Student: The target is a bacterial dinitrogenase iron-molybdenum cofactor biosynthesis domain-containing protein.

Target sequence: MKIAVAAVGKDPISEISPRSGRSKFYLIFDDRVNLLEVLSNPFSRGGGGAGFGVAKMLADKKVDIVIGNQKGEHFEEALQARGIEYYQMTGAAKDAVALILGTEKKKEA

Starting antibody Fv: VH: EVQLVQSGAEVKKPGSSVKVSCKASGYTYILDYIHWVRQAPGQGLEWIGYINVNSGFKKYAQKFQGRVTLTSDKSTSTAYMELSSLRSEDTAVYYCARYRPLKPDDVVWGQGTTVTVSS VL: DIQMTQSPSSLSASVGDRVTITCRASEHIDDELSWYQQKPGKVPKLLIYNADNLAEGVPSRFSGSGSGTDFTLTISSLQPEDVATYYCQHYETRSWTFGQGTRLEIK

The two are predicted to dock like this:
Amino acid sequence: MKIAVAAVGKDPISEISPRSGRSKFYLIFDDRVNLLEVLSNPFSRGGGGAGFGVAKMLADKKVDIVIGNQKGEHFEEALQARGIEYYQMTGAAKDAVALILGTEKKKEA
Amino acid sequence: EVQLVQSGAEVKKPGSSVKVSCKASGYTYILDYIHWVRQAPGQGLEWIGYINVNSGFKKYAQKFQGRVTLTSDKSTSTAYMELSSLRSEDTAVYYCARYRPLKPDDVVWGQGTTVTVSS
Amino acid sequence: DIQMTQSPSSLSASVGDRVTITCRASEHIDDELSWYQQKPGKVPKLLIYNADNLAEGVPSRFSGSGSGTDFTLTISSLQPEDVATYYCQHYETRSWTFGQGTRLEIK
């Protein structure tokens, strides 16, 4: 399982980007929270269609889940069309990945 | 120890729809997935699709795309599988199963729901 | 979708025999493969996961091997209670596909 984080910087403690389809970087983690790869976003300064380009790029890397800080309606749709889940979260990239992988849902009781 | 309890047997006419429920005792993880699998009489296991019961994200097997709808109700911990335009070939036992991608051995099966499609 | 092909479709063997069932994936799935046992009227029971990991409570006469596209389930010494249908199943990318099954009978 691969998890990509839209991030403002290249290292695992970088903040999750407020512009999910146009972040400067995507940090790809494995399901043990190891950083596998850092992708620079060639679409970060582009106009419309950036979300489709990013979704294709991440699908080609076999990413299963994307974490971002913002709902981008076209980006989320582009990810879903390629079988990629999207989660909206804040904070440091590595911490968000660990949270998704390790956190039990709070029981209703 | 999640337990899955499915709705009772159904008899349907061709062209109608069926909605099978799968109630869990609870979902404990963000990545909790309910898979649906069917088995026609004397046949093998056939995967239908899955739903992430927390996010609502879903994926269908290509064969069922366009006829199946998977949903979940978080307030009741219940997943649903609806199959439309029923045919006699859809006669099967329908199973739900809870799957965790990080713990593939932590799989739990529902008891199965018999759906019979006859004219 | 990834296809899973089992061989043989059925077999008969004697108590005490070594039984081997094979499974081939249409694409490389690393070790993301499980083996299930199913008896008539019962839900499927997990035997092996990650190609070669024995599930809890499963007798040690069951073993799995393989990676990539070619996988094997072995029963080292067949017992009467092992009469069942056996399925391989991949779970790469959270999608599932089952093999067509192998029906195992006692002679």

Tutor: All structures here are model-generated, and their effects on binding are predicted rather than measured.

Student: I'll number each chain sequentially, with H: for heavy, L: for light and no prefix for the target. The first step combines H:Tyr29Gln and H:Phe57Arg. The tyrosine rests against Glu104, the phenylalanine against Gln80, Gly83, Ile84 and Glu85. Could the pair tighten the hold?

Tutor: No, a looser hold is predicted, with no reliable pose. Arginine may be a poor substitute for a flat, nonpolar ring, but this step cannot separate the edits. The starting design remains our template.

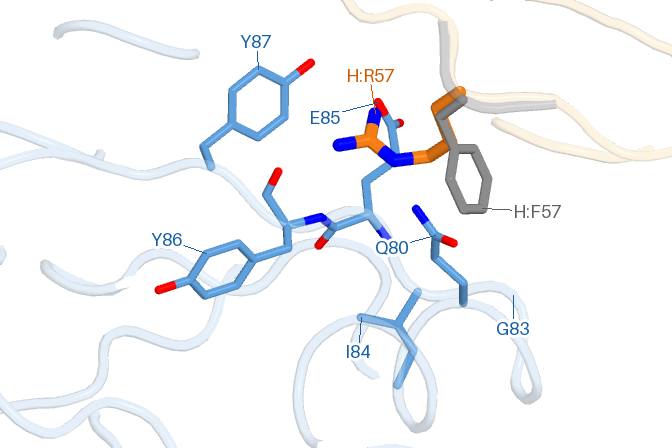
H:Phe57Arg laid onto the template's pose near Gln80 and Gly83 to Tyr87, with the old side chain gray, the new one orange and target residues blue. Dashes in these pictures mark polar contacts in a single prediction; the description keeps to bonds found in a majority of the models.

Student: H:Asn54 hydrogen-bonds to Lys105. Does the H:Asn54Ser variant outperform the template?

Tutor: No, it is predicted to underperform, and its placement is uncertain. Serine may be too short to reach the lysine. We keep asparagine.

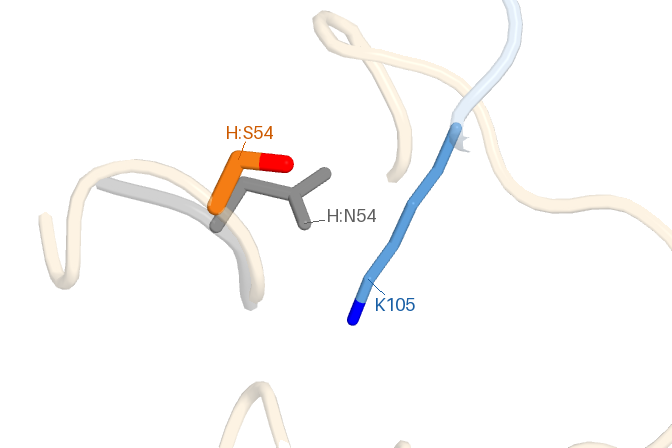
H:Asn54Ser beside target Lys105.

Student: What about H:Tyr29Gln alone, replacing the ring against Glu104? Should it be avoided?

Tutor: Not necessarily; it's neutral in the predictions, so the template stays. Glutamine finds no lasting contact. H:Asn54 loses its bond to Lys105, while L:Glu92 gains a salt bridge to Lys62. The tyrosine seems dispensable, which points to H:Phe57Arg as the likelier problem earlier.

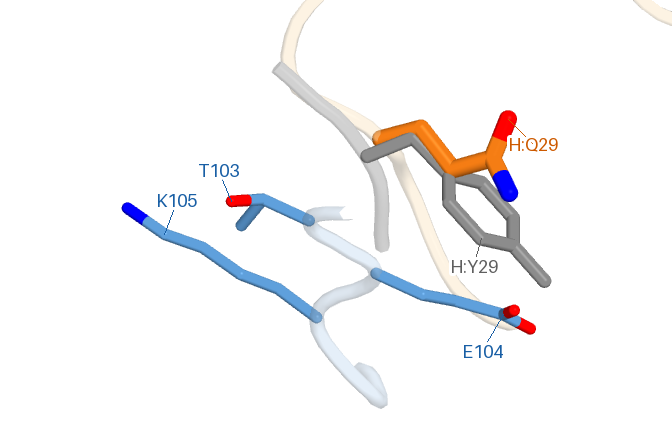
H:Tyr29Gln near target Thr103, Glu104 and Lys105.

Student: In CDR-H3, H:Leu102 lies against Asp31 and Leu101, while H:Lys103 has no steady partner. Could H:Leu102Ala with H:Lys103His give a tighter hold?

Tutor: Yes, the modelled hold is tighter, and this becomes the template. Alanine still touches Asp31, histidine grazes Leu101 and Gly102, and L:Glu32 gains a hydrogen bond to the Met1 backbone. CDR-H1 gives up contacts with Thr103, Glu104 and Lys105. Less bulk may let the antibody settle differently, though neither edit can be credited alone.

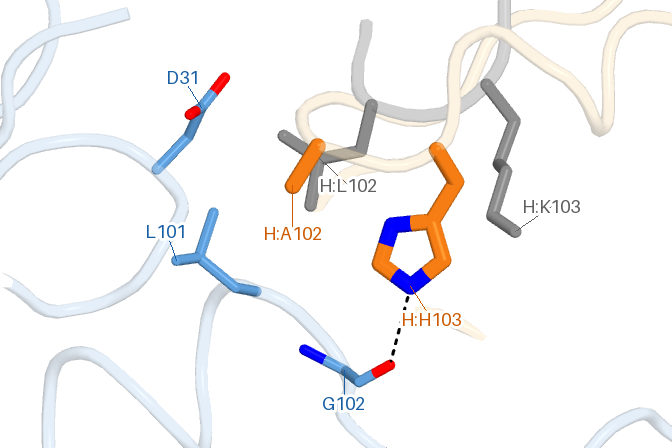
H:Leu102Ala and H:Lys103His with target Asp31, Leu101 and Gly102.

Student: L:Arg94 packs against Met1 and Asp64, hydrogen-bonds to the backbones of Asp64 and Gly83, and forms salt bridges with Asp64 and Glu85. Does L:Arg94Val outperform the template?

Tutor: No, its predicted binding is far weaker, and no convincing pose emerges. Valine has neither the reach nor the positive charge to link those acidic residues, which probably explains the loss. Arginine stays.

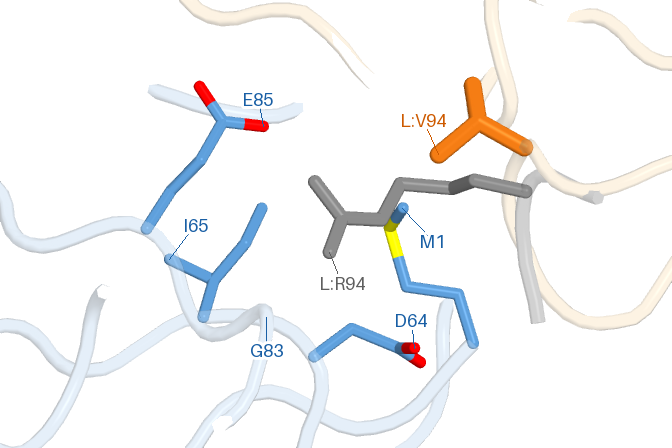
L:Arg94Val laid onto the template's pose near target Met1, Asp64, Gly83 and Glu85.

Student: H:Tyr33 hydrogen-bonds to Glu85. Should H:Tyr33Trp be avoided?

Tutor: Yes, predicted binding drops sharply, without a dependable pose, so we keep tyrosine. Tryptophan can donate a hydrogen bond too, but from a different position on a larger ring, which may not fit beside Glu85.

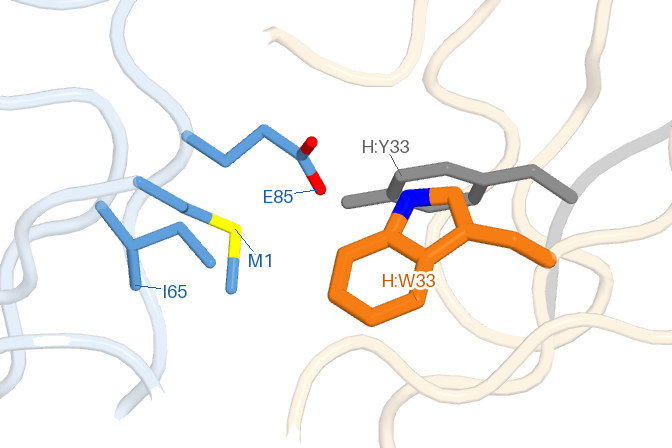
H:Tyr33Trp near target Met1, Ile65 and Glu85.

Student: L:Thr93 only brushes Asp64. Could L:Thr93Ser strengthen the hold?

Tutor: Yes, a stronger hold is expected, and the edit joins the template. Serine hydrogen-bonds to Asp64. Without threonine's methyl group, the hydroxyl is presumably freer to turn toward the aspartate.

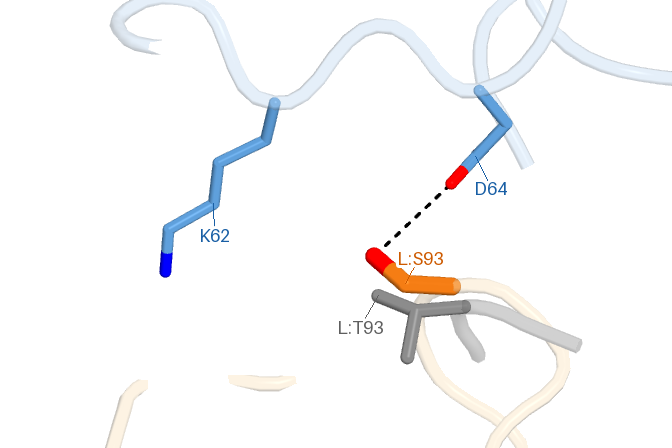
L:Thr93Ser near target Lys62 and Asp64.

Student: Back to L:Arg94, which touches Met1 and Gly83 and bridges Asp64 and Glu85. Does L:Arg94Tyr bind better than the template?

Tutor: No, it falls far behind in the predictions and has no trustworthy placement. Tyrosine offers size and a hydrogen-bond donor yet fares as badly as valine, suggesting that arginine's charge and shape are what matter. The template is unchanged.

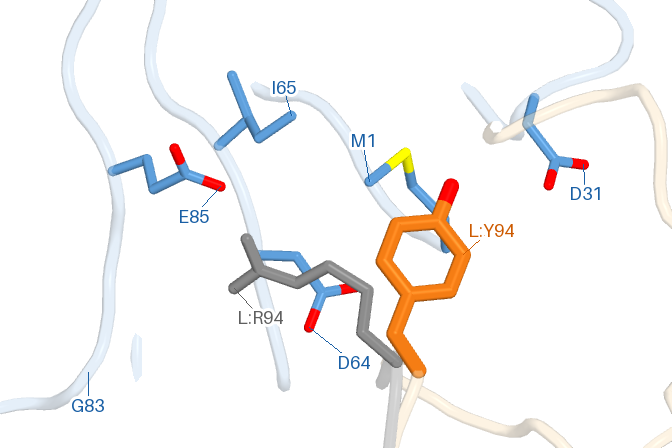
L:Arg94Tyr among target Met1, Asp64, Gly83 and Glu85.

Student: H:Ile30 sits against Tyr87 and Ile100, and its backbone hydrogen-bonds to that of Thr103. Should H:Ile30Pro be avoided?

Tutor: Yes, computed binding drops, so isoleucine stays. Proline still touches Ile100 and makes a backbone hydrogen bond to Tyr87, but the Tyr87 packing and the Thr103 bond disappear, as does the salt bridge from L:Arg94 to Asp64. Proline lacks a backbone NH and restricts the loop, which may disturb the wider fit.

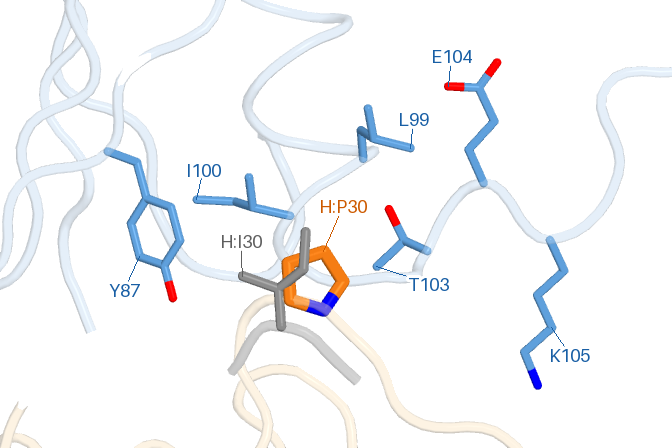
H:Ile30Pro near target Tyr87, Ile100 and Thr103.

Student: H:Leu31 nestles against Ile65, Tyr87 and Ile100, and H:Arg100 skims Leu101 and Gly102. Could H:Leu31Glu with H:Arg100Phe tighten the hold?

Tutor: No, the predicted hold is much looser, with no settled pose, and neither edit is kept. Putting a carboxylate against that hydrophobic patch is probably costly, though the phenylalanine could also contribute.

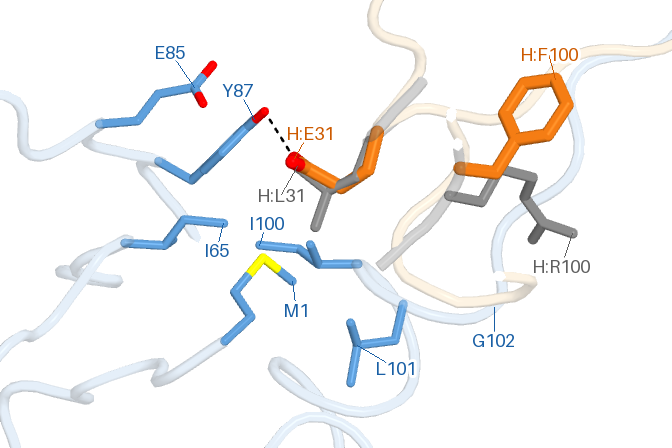
H:Leu31Glu and H:Arg100Phe near target Ile65, Tyr87, Ile100, Leu101 and Gly102.

Student: H:Phe57 now covers Gly83, Ile84 and Glu85. Does H:Phe57Val outperform the template?

Tutor: No, it underperforms in the model, so phenylalanine stays. Valine touches Gly83 and Glu85 but misses Ile84, and extra packing on Glu85 by H:Tyr33 and H:Asn52 doesn't compensate. Taken with the arginine variant, this suggests that a broad, nonpolar ring suits this surface.

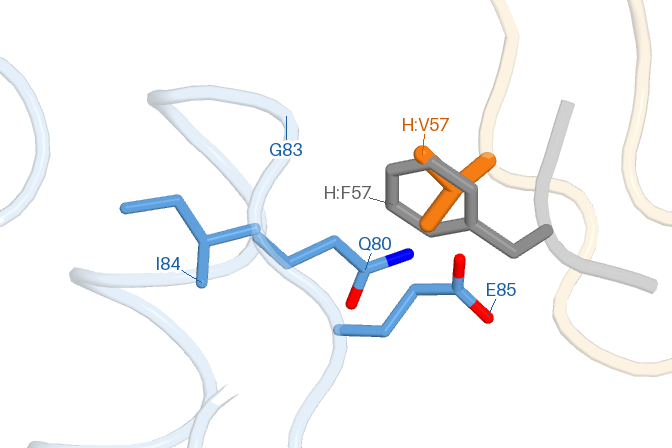
H:Phe57Val near target Gly83, Ile84 and Glu85.

Student: H:Tyr33 and H:Ser55 both hydrogen-bond to Glu85. Should the combination of H:Tyr33Lys and H:Ser55Val be avoided?

Tutor: Yes, predicted binding falls steeply, and the template stands. Lysine forms a salt bridge with Glu85 and valine meets Tyr87, but the pose shifts. H:Tyr50 bonds to Glu85 while H:Asn52 lets go, and H:Phe57 slides from Gly83 and Ile84 to Tyr86 and Tyr87. The original hydrogen-bond arrangement seems worth more than the new charge pair, though we can't apportion the loss between the edits.

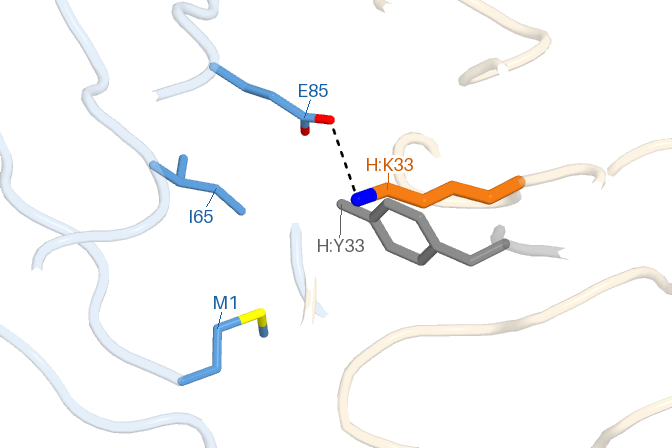
H:Tyr33Lys near target Met1, Ile65 and Glu85.

Student: L:Glu32 hydrogen-bonds to the Met1 backbone and lies close to the target's Asp31. Could L:Glu32Tyr give a tighter hold?

Tutor: Yes, a much tighter one is predicted, making this the template. Tyrosine packs against Asp31 and hydrogen-bonds to it, so a likely repulsion between negative charges gives way to a favorable contact. L:Glu92 now makes a backbone bond to Met1, while H:Tyr33 gains packing on Glu85 and H:His103 on Gly102.

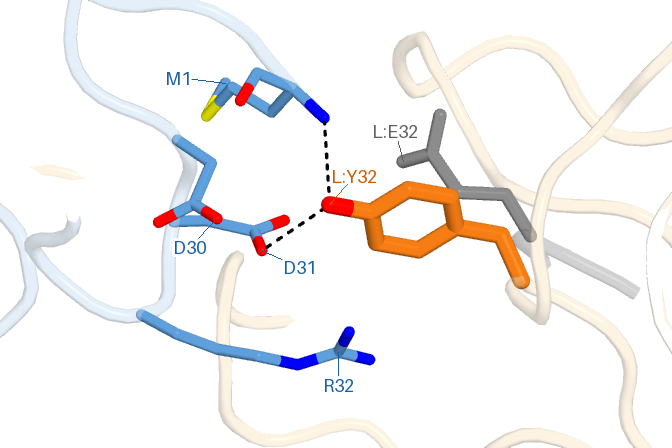
L:Glu32Tyr near target Met1, Asp30, Asp31 and Arg32.

Student: H:His103 rests on Gly102 and hydrogen-bonds to the Leu101 backbone. Does H:His103Tyr outperform the template?

Tutor: No, they perform alike in the predictions, so histidine stays. Tyrosine bonds to the Gly102 backbone and reaches Thr103 and Lys106. H:Arg100 picks up a bond to the Leu101 backbone, but H:Ala102 loses touch with Asp31. The gains and losses appear to cancel.

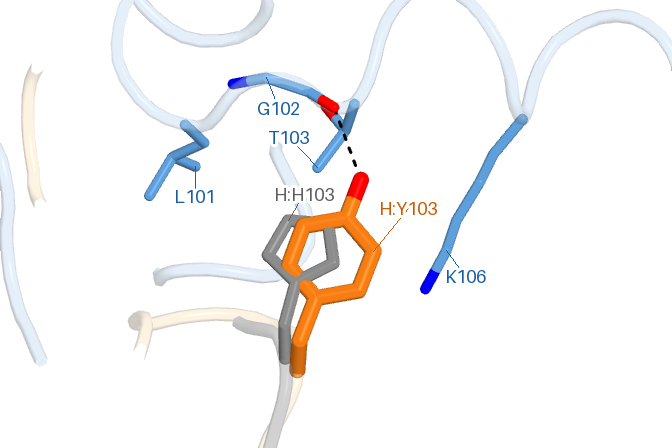
H:His103Tyr near target Leu101, Gly102, Thr103 and Lys106.

Student: H:Pro101 lies against Met1, and L:Tyr32 packs against and bonds to Asp31. Should H:Pro101Thr with L:Tyr32Leu be avoided?

Tutor: Yes, expected binding drops a long way, no credible pose is found, and both edits are set aside. Leucine cannot supply tyrosine's hydrogen bond, and losing proline may loosen CDR-H3. Either could be responsible.

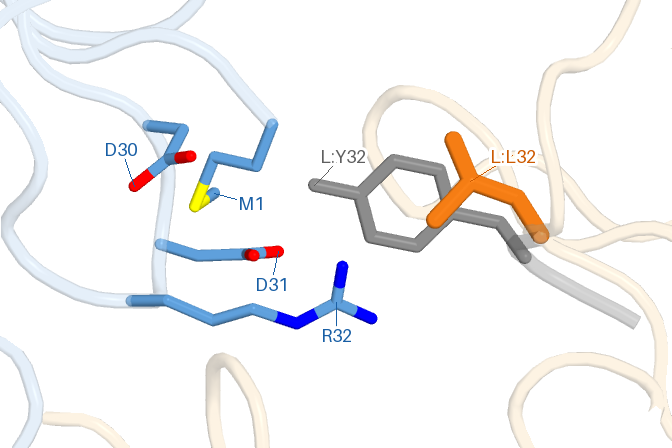
L:Tyr32Leu laid onto the template's pose near target Met1, Asp30, Asp31 and Arg32.

Student: Which design comes out best overall?

Tutor: The one carrying H:Leu102Ala, H:Lys103His, L:Thr93Ser and L:Glu32Tyr. It is predicted to bind far better than the start, with a confidently modelled interface.

Final sequence: VH: EVQLVQSGAEVKKPGSSVKVSCKASGYTYILDYIHWVRQAPGQGLEWIGYINVNSGFKKYAQKFQGRVTLTSDKSTSTAYMELSSLRSEDTAVYYCARYRPAHPDDVVWGQGTTVTVSS VL: DIQMTQSPSSLSASVGDRVTITCRASEHIDDYLSWYQQKPGKVPKLLIYNADNLAEGVPSRFSGSGSGTDFTLTISSLQPEDVATYYCQHYESRSWTFGQGTRLEIK

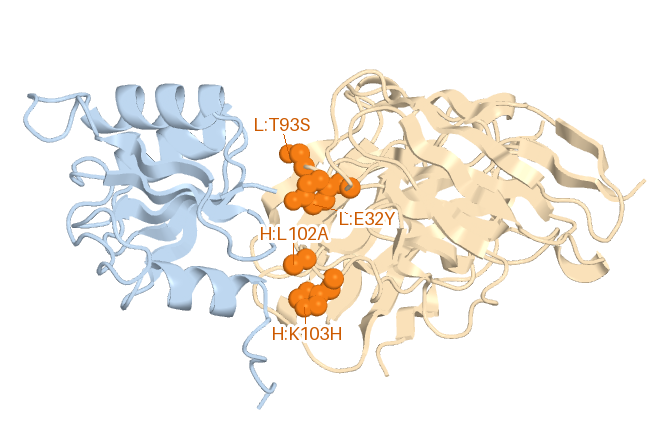
The final complex, with the target pale blue, the antibody pale orange and side chains that differ from the start as orange spheres.

Student: So what does this target want from a binder?

Tutor: The predictions favor well-placed partners for its acidic residues: arginine at L:94 spanning Asp64 and Glu85, a small hydroxyl at L:93 for Asp64, tyrosine at L:32 for Asp31, and H:Tyr33 and H:Asn52 donating hydrogen bonds to Glu85. In the final model, L:Asp31 and L:Asn50 also engage the target's Arg32.

They also favor branched hydrophobic side chains at H:30 and H:31 against the patch formed by Ile65, Tyr87 and Ile100, and an aromatic ring at H:57 over Gly83 and Glu85. In CDR-H3, proline at H:101 covers Met1, and alanine at H:102 works alongside either histidine or tyrosine at H:103.

They argue against a negative charge beside the target's Asp31, replacing L:Arg94, proline at H:30, serine at H:54 and probably charge on the hydrophobic patch. Around Glu85, avoid edits that disturb the hydrogen-bond geometry, even if they offer a salt bridge.